Biochemist: The target is a thioesterase family protein from Pseudonocardia sp. ICBG601. The site covers its N-terminal strand, nearby strand and loop residues, and one side of a helix.

The target sequence is: MSLFYVVPDDQLVPDLHPHLGAFRRGEHVFATGYLIGLLEAPCLTYLWRRARAGQTPVGTRVEVAHRAPAIPGDRLHVTARRTSTTGNRSVFAVTAVDQHGVLVADGHVTARLVDTAAFRARLRQRAIGRAA

The starting design, a 93-residue minibinder, is: QLKLYFEIDLDDSGLSLKEFVLEMFGTTGKSDKAEELAEEFLELLEKKGIKEFDPDAFMDAFVDFAQKNKMKAYAAYDSDDKYYLFYAELPKN

Predicted starting complex, target first:
């Protein structure tokens, strides 16, 4: 699964959690937190296309090395390759390379196809318990 | 905001490169701006020597075109399933 992405100007370190000083003070580069979501995107797209009725893909683990900065206007080519499938669990090897061939990130994403109704039932039960 | 969203499972008997681009930009509905951008993109593809649909070259050209026009954009494909997705936020004026 390949994904081509233009880094926007509103996904920089200060944008990740703008009320948190640790990020607000950060450099104006593509945030690792947004990069993690970008690396998950082709993995989840792959799983959504293969999900049966009543299944939902849920990301459970991300391991990433953020090796180089990216700035607004940079073009990233993200590649995801499934390396393992066990039951409802999939593991993907992921990379992101910029328009100059620089390796921006690499790592692994783990996701599971879960029963949508069961997952939503657990969320409703959690919300009821919180209000109580 | 005028949006390009083109999601397709492409058959090997598929569209010419020009037909593909026109269909892709046609997803925005009827718009003079979308037609103008489609023609400009076709010119960029010709300038880059892209004469047939090669996903890597085509999608890199698409996001390069989007960046040059200050559009948020992405493109994705899965060659195993012949799946293609394009997204861009086009200027309205």
């Amino acid at each position: 699964m390949s994904l081509f992405y233009v880094v926007p100007d509103d996904q920089l370190v200060p944008d990740l959690h703008p009320h948190l000083g640790a990020f607000r003070r950060g450099e104006h580069v593509f945030a690792t937190g947004y990069l993690i979501g970008l690396l998950e995107a082709p993995c989840l797209t792959y799983l959504w296309r293969r999900a049966r009725a009543g299944q939902t893909p849920v990301g459970t683990r991300v391991e990433v090395a953020h090796r180089a900065p990216a700035i607004p206007g940079d073009r990233l080519h993200v590649t995801a390759r499934r390396t393992s499938t066990t039951g409802n669990r999939s593991v993907f090897a992921v990379t992101a390379v910029d328009q100059h061939g620089v390796l921006v990130a690499d790592g692994h994403v783990t996701a599971r196809l879960v029963d949508t109704a069961a997952f939503r039932a657990r969320l409703r039960q959690r919300a009821i318990g919180r209000a109580a | 905001q005028l949006k390009l969203y083109f999601e397709i499972d492409l058959d090997d008997s598929g569209l010419s490169l020009k037909e593909f681009v026109l269909e892709m930009f046609g997803t925005t509905g009827k718009s003079d701006k979308a037609e103008e951008l489609a023609e400009e993109f076709l010119e960029l593809l010709e300038k880059k020597g892209i004469k047939e649909f090669d996903p890597d070259a085509f999608m890199d050209a698409f996001v390069d075109f989007a960046q040059k026009n200050k559009m948020k954009a992405y493109a994705a494909y899965d060659s195993d399933d012949k799946y293609y997705l394009f997204y861009a936020e086009l200027p309205k004026n």

How do they fit together?

Structural biologist: All the structures and binding outcomes here are computed, and none has been measured. The binder's second strand pairs with the backbone of target S2, F4 and V6. Its third helix lies over target F4, V6 and R75, and several of its aspartates face R49 and R50 on the target helix.

Biochemist: Would D to S at position 60 make the binder better?

Structural biologist: Probably not; predicted binding is far worse. Binder D60, in the third helix, rests against target F4 and forms a salt bridge with target R75. Serine is shorter and neutral, so losing that pairing may be the cause, but this candidate has no reliable bound structure to inspect.

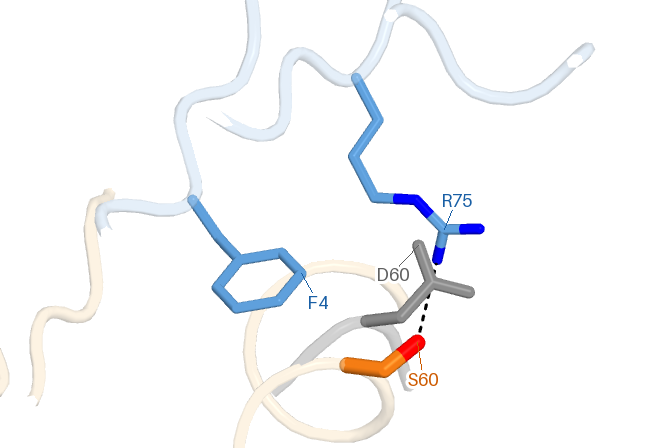
D to S at binder position 60 near target F4 and R75, with the old side chain gray, the new one orange and target residues blue. Only one of the repeated predictions is pictured each time, with dashes for its possible hydrogen bonds; the discussion ignores those that don't recur across predictions.

Biochemist: How does Q to E at position 67 change affinity for the target?

Structural biologist: It probably leaves it unchanged in the prediction. Both side chains reach from the third helix to target V6 and G73, as their similar shapes would suggest. Elsewhere, binder D81 trades target R50 for R49.

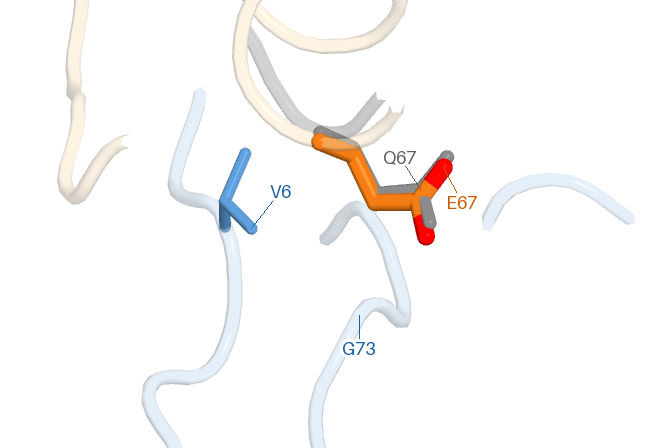
Q to E at binder position 67, with target V6 and G73.

Biochemist: Suppose someone swaps A to M at position 76. Is that an upgrade for binding?

Structural biologist: Yes, a large predicted upgrade, and it becomes the running best. Alanine on the second strand touches only target L3, while methionine also reaches M1 and T45. The longer nonpolar side chain likely fills space between the target's strand and helix.

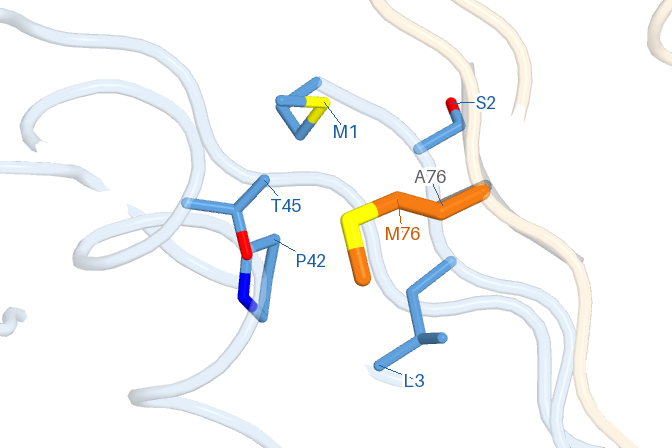
A to M at binder position 76, with target M1, L3, P42 and T45.

Biochemist: Is the interaction likely to be reinforced by D to E at position 64 plus Q to R at position 67?

Structural biologist: No, it is expected to stay as it is. Binder E64 still lies against target R75 but lacks aspartate's salt bridge. Binder R67 keeps target G73, loses V6 and puts a positive charge near R75. That sounds unfavorable, so the contacts don't explain the tolerance.

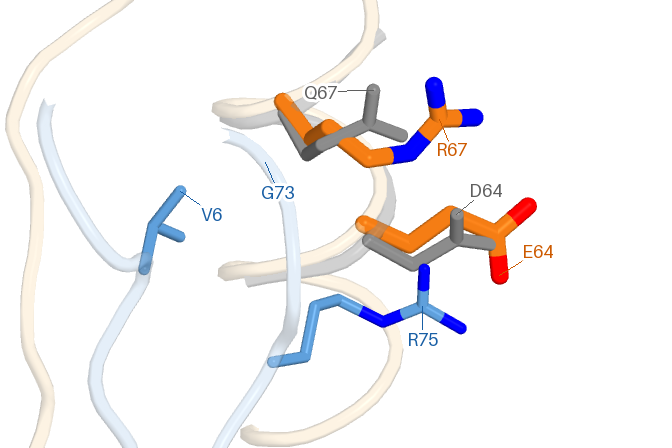
D to E at binder position 64 and Q to R at 67, with target V6, G73 and R75.

Biochemist: Does the binder bind better with D to L at position 64 and A to K at position 75?

Structural biologist: No, it is predicted to be far worse, with no dependable placement on the target. Leucine cannot replace binder D64's salt bridge to target R75. Lysine adds bulk and charge where binder A75 pairs with the backbone of target F4. Either mutation could be responsible.

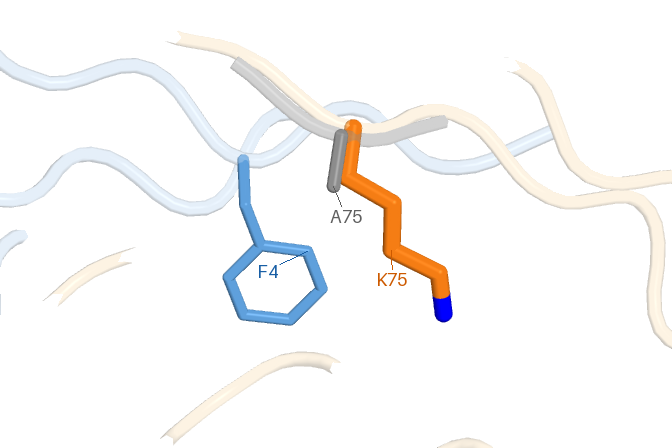
A to K at binder position 75, with target F4.

Biochemist: Would Q to E at position 67 with K to Y at position 72 make the binder better?

Structural biologist: Probably not; modelled binding looks unchanged. Binder position 67 keeps target V6 and G73. In the loop, binder Y72 retains target P8 and gives up lysine's salt bridge with D10 for contact with Y5, perhaps an even trade.

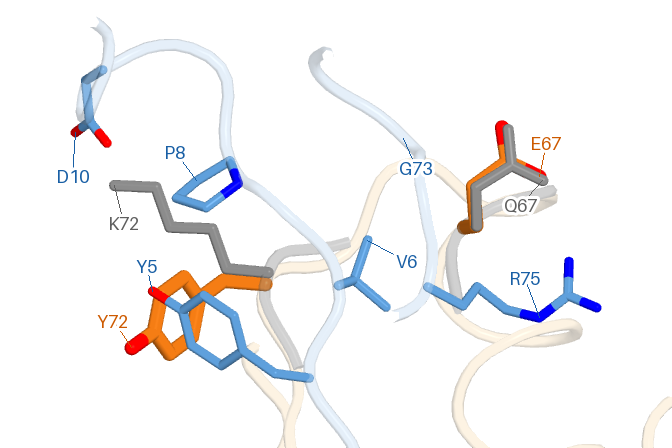
Q to E at binder position 67 and K to Y at 72, with target Y5, V6, P8, D10 and G73.

Biochemist: How does V to F at position 63 change affinity?

Structural biologist: It is predicted to lower it sharply. Like valine, phenylalanine at this helix position touches target F4, V6 and R75, and some new hydrogen bonds even appear. But binder D60 loses its salt bridge to target R75, and binder D64 stops packing against that arginine. The ring may be too bulky for its neighbors to stay seated.

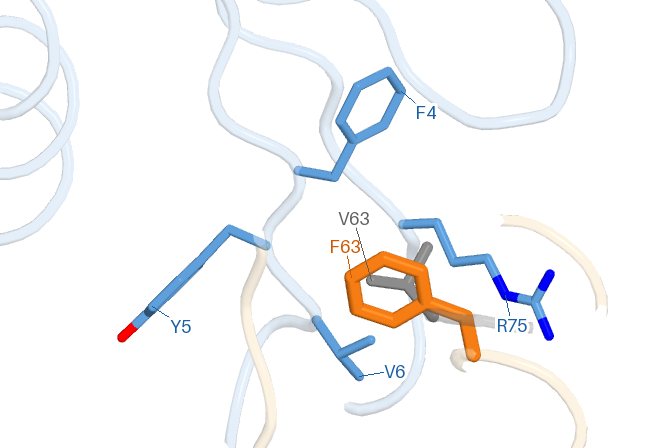
V to F at binder position 63, with target F4, V6 and R75.

Biochemist: Suppose D to A at position 78 comes with D to N at position 81. Is that an upgrade?

Structural biologist: No, a large computed downgrade. Both aspartates form salt bridges with target R50. Binder A78 keeps only the contact with target M1, and N81, in the following loop, has no lasting partner. Binder D64 also loses packing against target R75. Negative charge near target R50 seems important, though the two mutations' effects can't be separated.

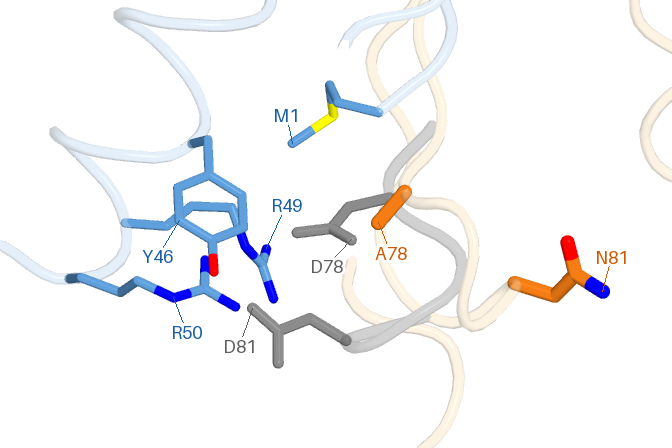
D to A at binder position 78 and D to N at 81, with target M1, R49 and R50.

Biochemist: Is the interaction likely to be reinforced by D to S at position 9?

Structural biologist: No, the prediction leaves it about as is. Binder D9, on the first strand, forms a salt bridge with target R49, which serine only grazes. That pair seems dispensable, perhaps because water competes for both charges.

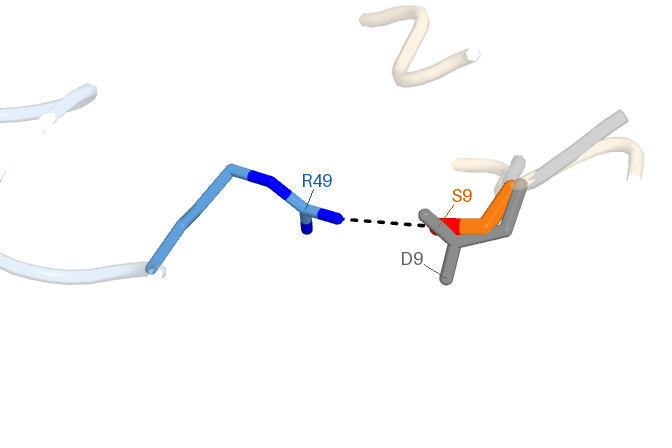
D to S at binder position 9, with target R49.

Biochemist: Does it bind better with Y to W at position 74 and M to Y at position 76?

Structural biologist: Yes, predicted binding is better, and both mutations join the running best. Binder W74 covers target L3 and Y5, as tyrosine does, with a broader ring. Binder Y76 keeps target M1 and T45 and exchanges L3 for P42. Aromatic rings often sit well against proline, but this candidate alone can't assign the credit.

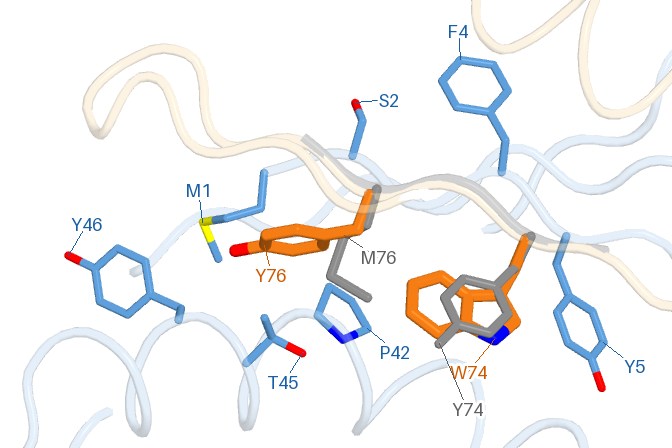
Y to W at binder position 74 and M to Y at 76, with target M1, Y5, P42 and T45.

Biochemist: Would D to Y at position 64 and A to V at position 75 improve the binder?

Structural biologist: Probably not; it looks far worse in the prediction. Binder Y64 touches target R75 without a salt bridge, and binder D60 loses its bridge there too. Binder V75 keeps the backbone bond to target F4, but binder Y77 no longer packs against target S2. Lost charge pairing or crowding by valine could outweigh a new bridge from binder D81 to target R50.

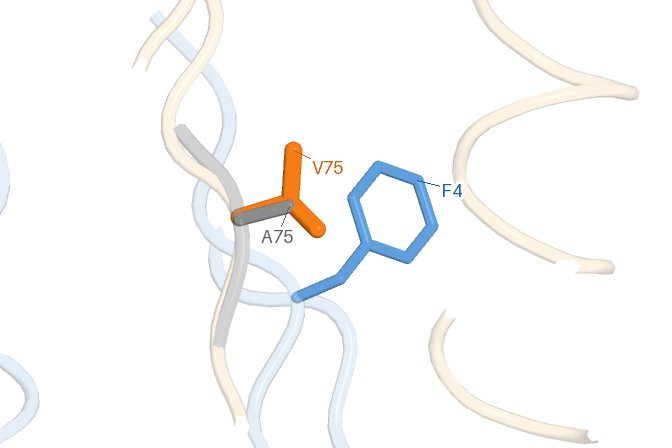
A to V at binder position 75, with target F4.

Biochemist: How does Q to A at position 67 change affinity?

Structural biologist: It is expected to raise it, and this candidate becomes the running best. Glutamine touches target V6 and G73, whereas alanine touches V6 and R75. A small, helix-favoring residue may let the third helix settle more comfortably against the target.

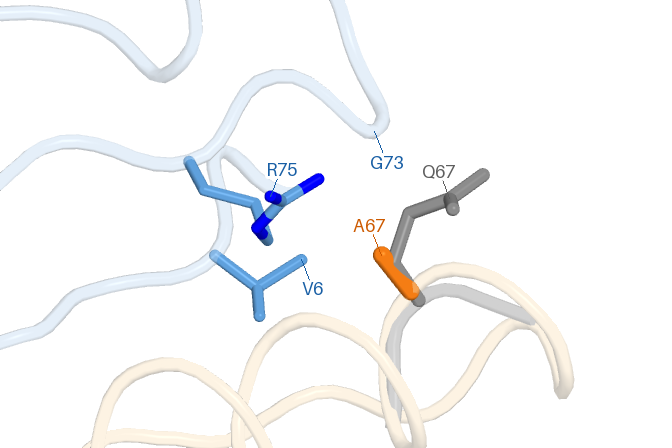
Q to A at binder position 67, with target V6, G73 and R75.

Biochemist: Suppose someone swaps Y to M at position 76. Is that an upgrade?

Structural biologist: No, a predicted downgrade. Methionine regains target L3 but gives up P42. Because binder W74 stays in place, this isolates a benefit of tyrosine, plausibly its reach to the proline on the target helix.

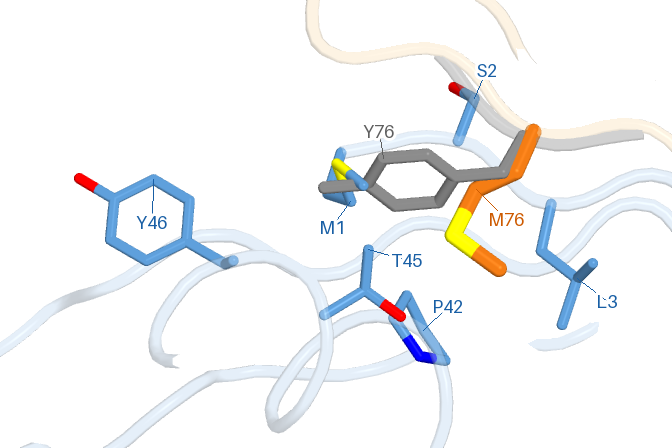
Y to M at binder position 76, with target M1, L3, P42 and T45.

Biochemist: Is the interaction likely to be reinforced by D to Q at position 81?

Structural biologist: No, it is modelled as much the same. In the running best, binder D81 forms a salt bridge with target R49. Glutamine hydrogen-bonds to that arginine and lies against both it and R50. Those contacts may compensate, especially with binder D78 still supplying charge.

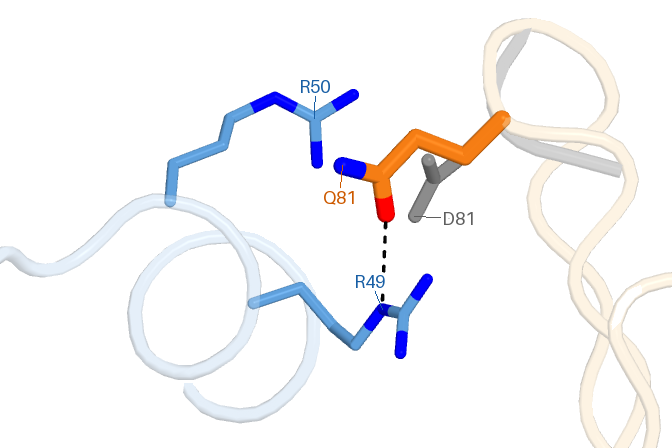
D to Q at binder position 81, with target R49 and R50.

Biochemist: Does the present running best bind better with D to S at position 60?

Structural biologist: No, predicted binding is about the same. Serine only brushes target F4, and binder D64 loses its packing against target R75. In this background, binder D60 touches F4 but has no salt bridge to lose, which may be why a mutation so costly in the starting design is tolerated.

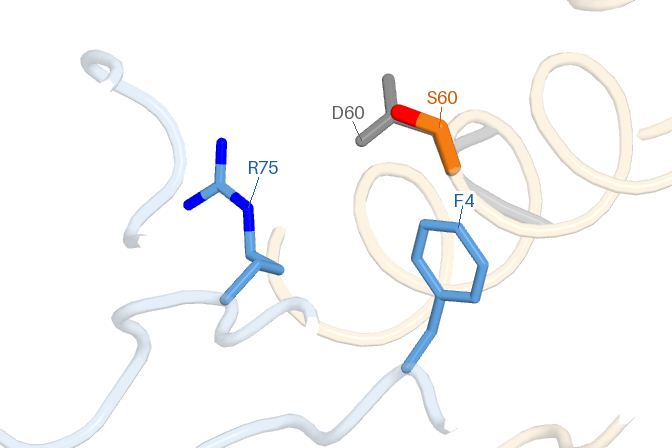
D to S at binder position 60, with target F4 and R75.

Biochemist: Would D to E at position 64, by itself, make the binder better?

Structural biologist: Probably not; computed binding looks unchanged. Glutamate preserves both the packing and the salt bridge with target R75, so either acid seems to serve. Binder D56 loses contact with target F4 at no evident cost.

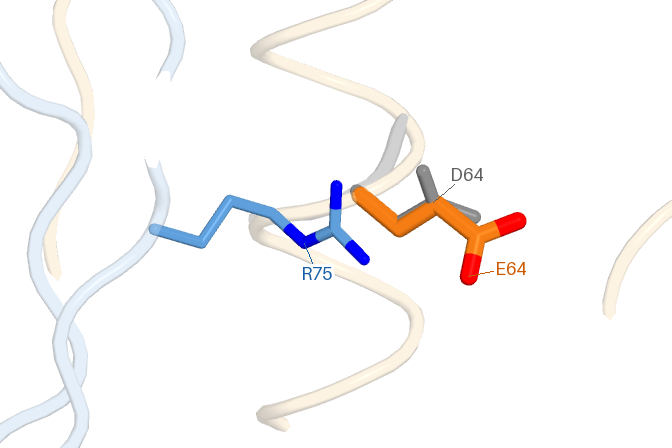
D to E at binder position 64, with target R75.

Biochemist: How does L to F at position 22 change affinity?

Structural biologist: Predicted affinity stays about level. This position is in the binder's first helix, and neither side chain makes a persistent contact with the target, so the ring presumably has nothing to add.

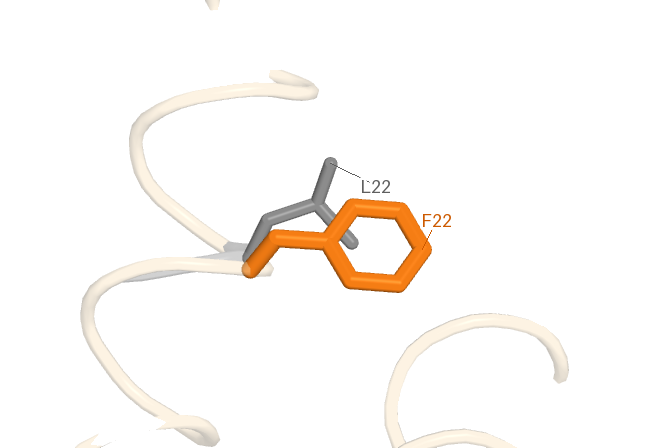
L to F at binder position 22, with no target residue near enough to draw.

Biochemist: Suppose V to A at position 63 comes with Y to M at position 76. Is that an upgrade?

Structural biologist: No, the prediction is a downgrade. Binder A63 keeps target R75 but loses F4 and V6, and binder D56 also loses F4. Methionine again exchanges target P42 for L3. That mutation is unfavorable alone, so alanine's share is uncertain.

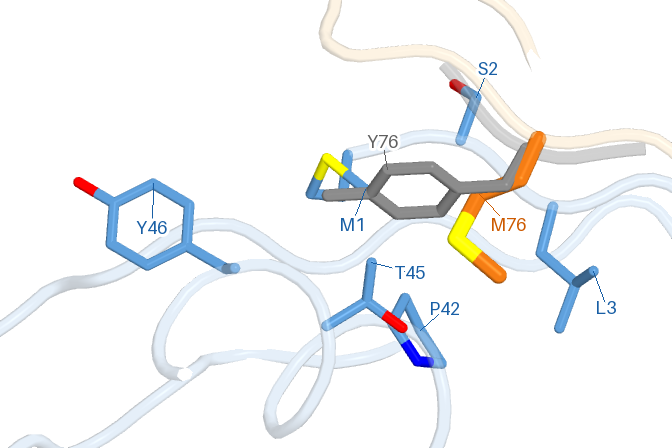
Y to M at binder position 76, with target M1, L3, P42 and T45.

Biochemist: Which design is best overall?

Structural biologist: The one carrying Q to A at position 67, Y to W at position 74 and A to Y at position 76. It is predicted to bind far better than the start, with a confidently modelled interface.

Its sequence is: QLKLYFEIDLDDSGLSLKEFVLEMFGTTGKSDKAEELAEEFLELLEKKGIKEFDPDAFMDAFVDFAAKNKMKAWAYYDSDDKYYLFYAELPKN

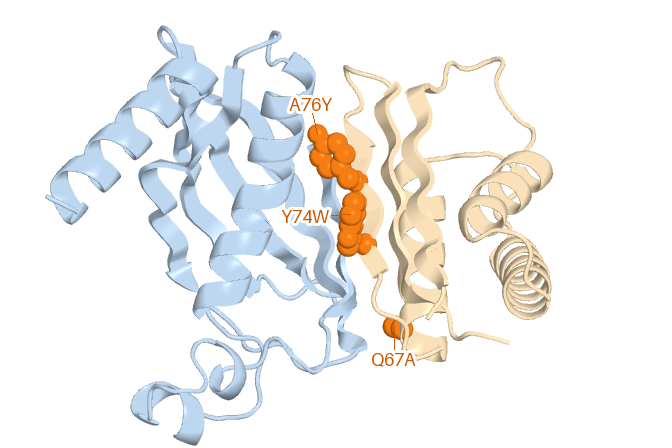
The whole final complex, with the target pale blue, the binder pale orange and side chains that differ from the start as orange spheres.

Biochemist: What does this target want from a binder?

Structural biologist: The predictions favor a strand that pairs with the target's N-terminal backbone through binder positions 73, 75 and 77, with large side chains in between. The clearest preference is at binder position 76, where methionine beats alanine and tyrosine, touching target M1, P42 and T45, beats methionine. Tryptophan fits at 74, though its own benefit is unresolved.

On the binder's helix, they favor a moderately sized nonpolar residue, valine, at 63 over target F4 and V6, and alanine at 67. They also favor keeping acids at binder positions 64 and 78, facing target R75 and R50 respectively, although that evidence comes from paired mutations. The charges at binder positions 9 and 81 appear individually dispensable, while the need for one at 60 depends on the background.

The predictions argue against phenylalanine at binder position 63, against neutralizing 78 and 81 together, and against removing the acid at 64 while enlarging the alanine at 75.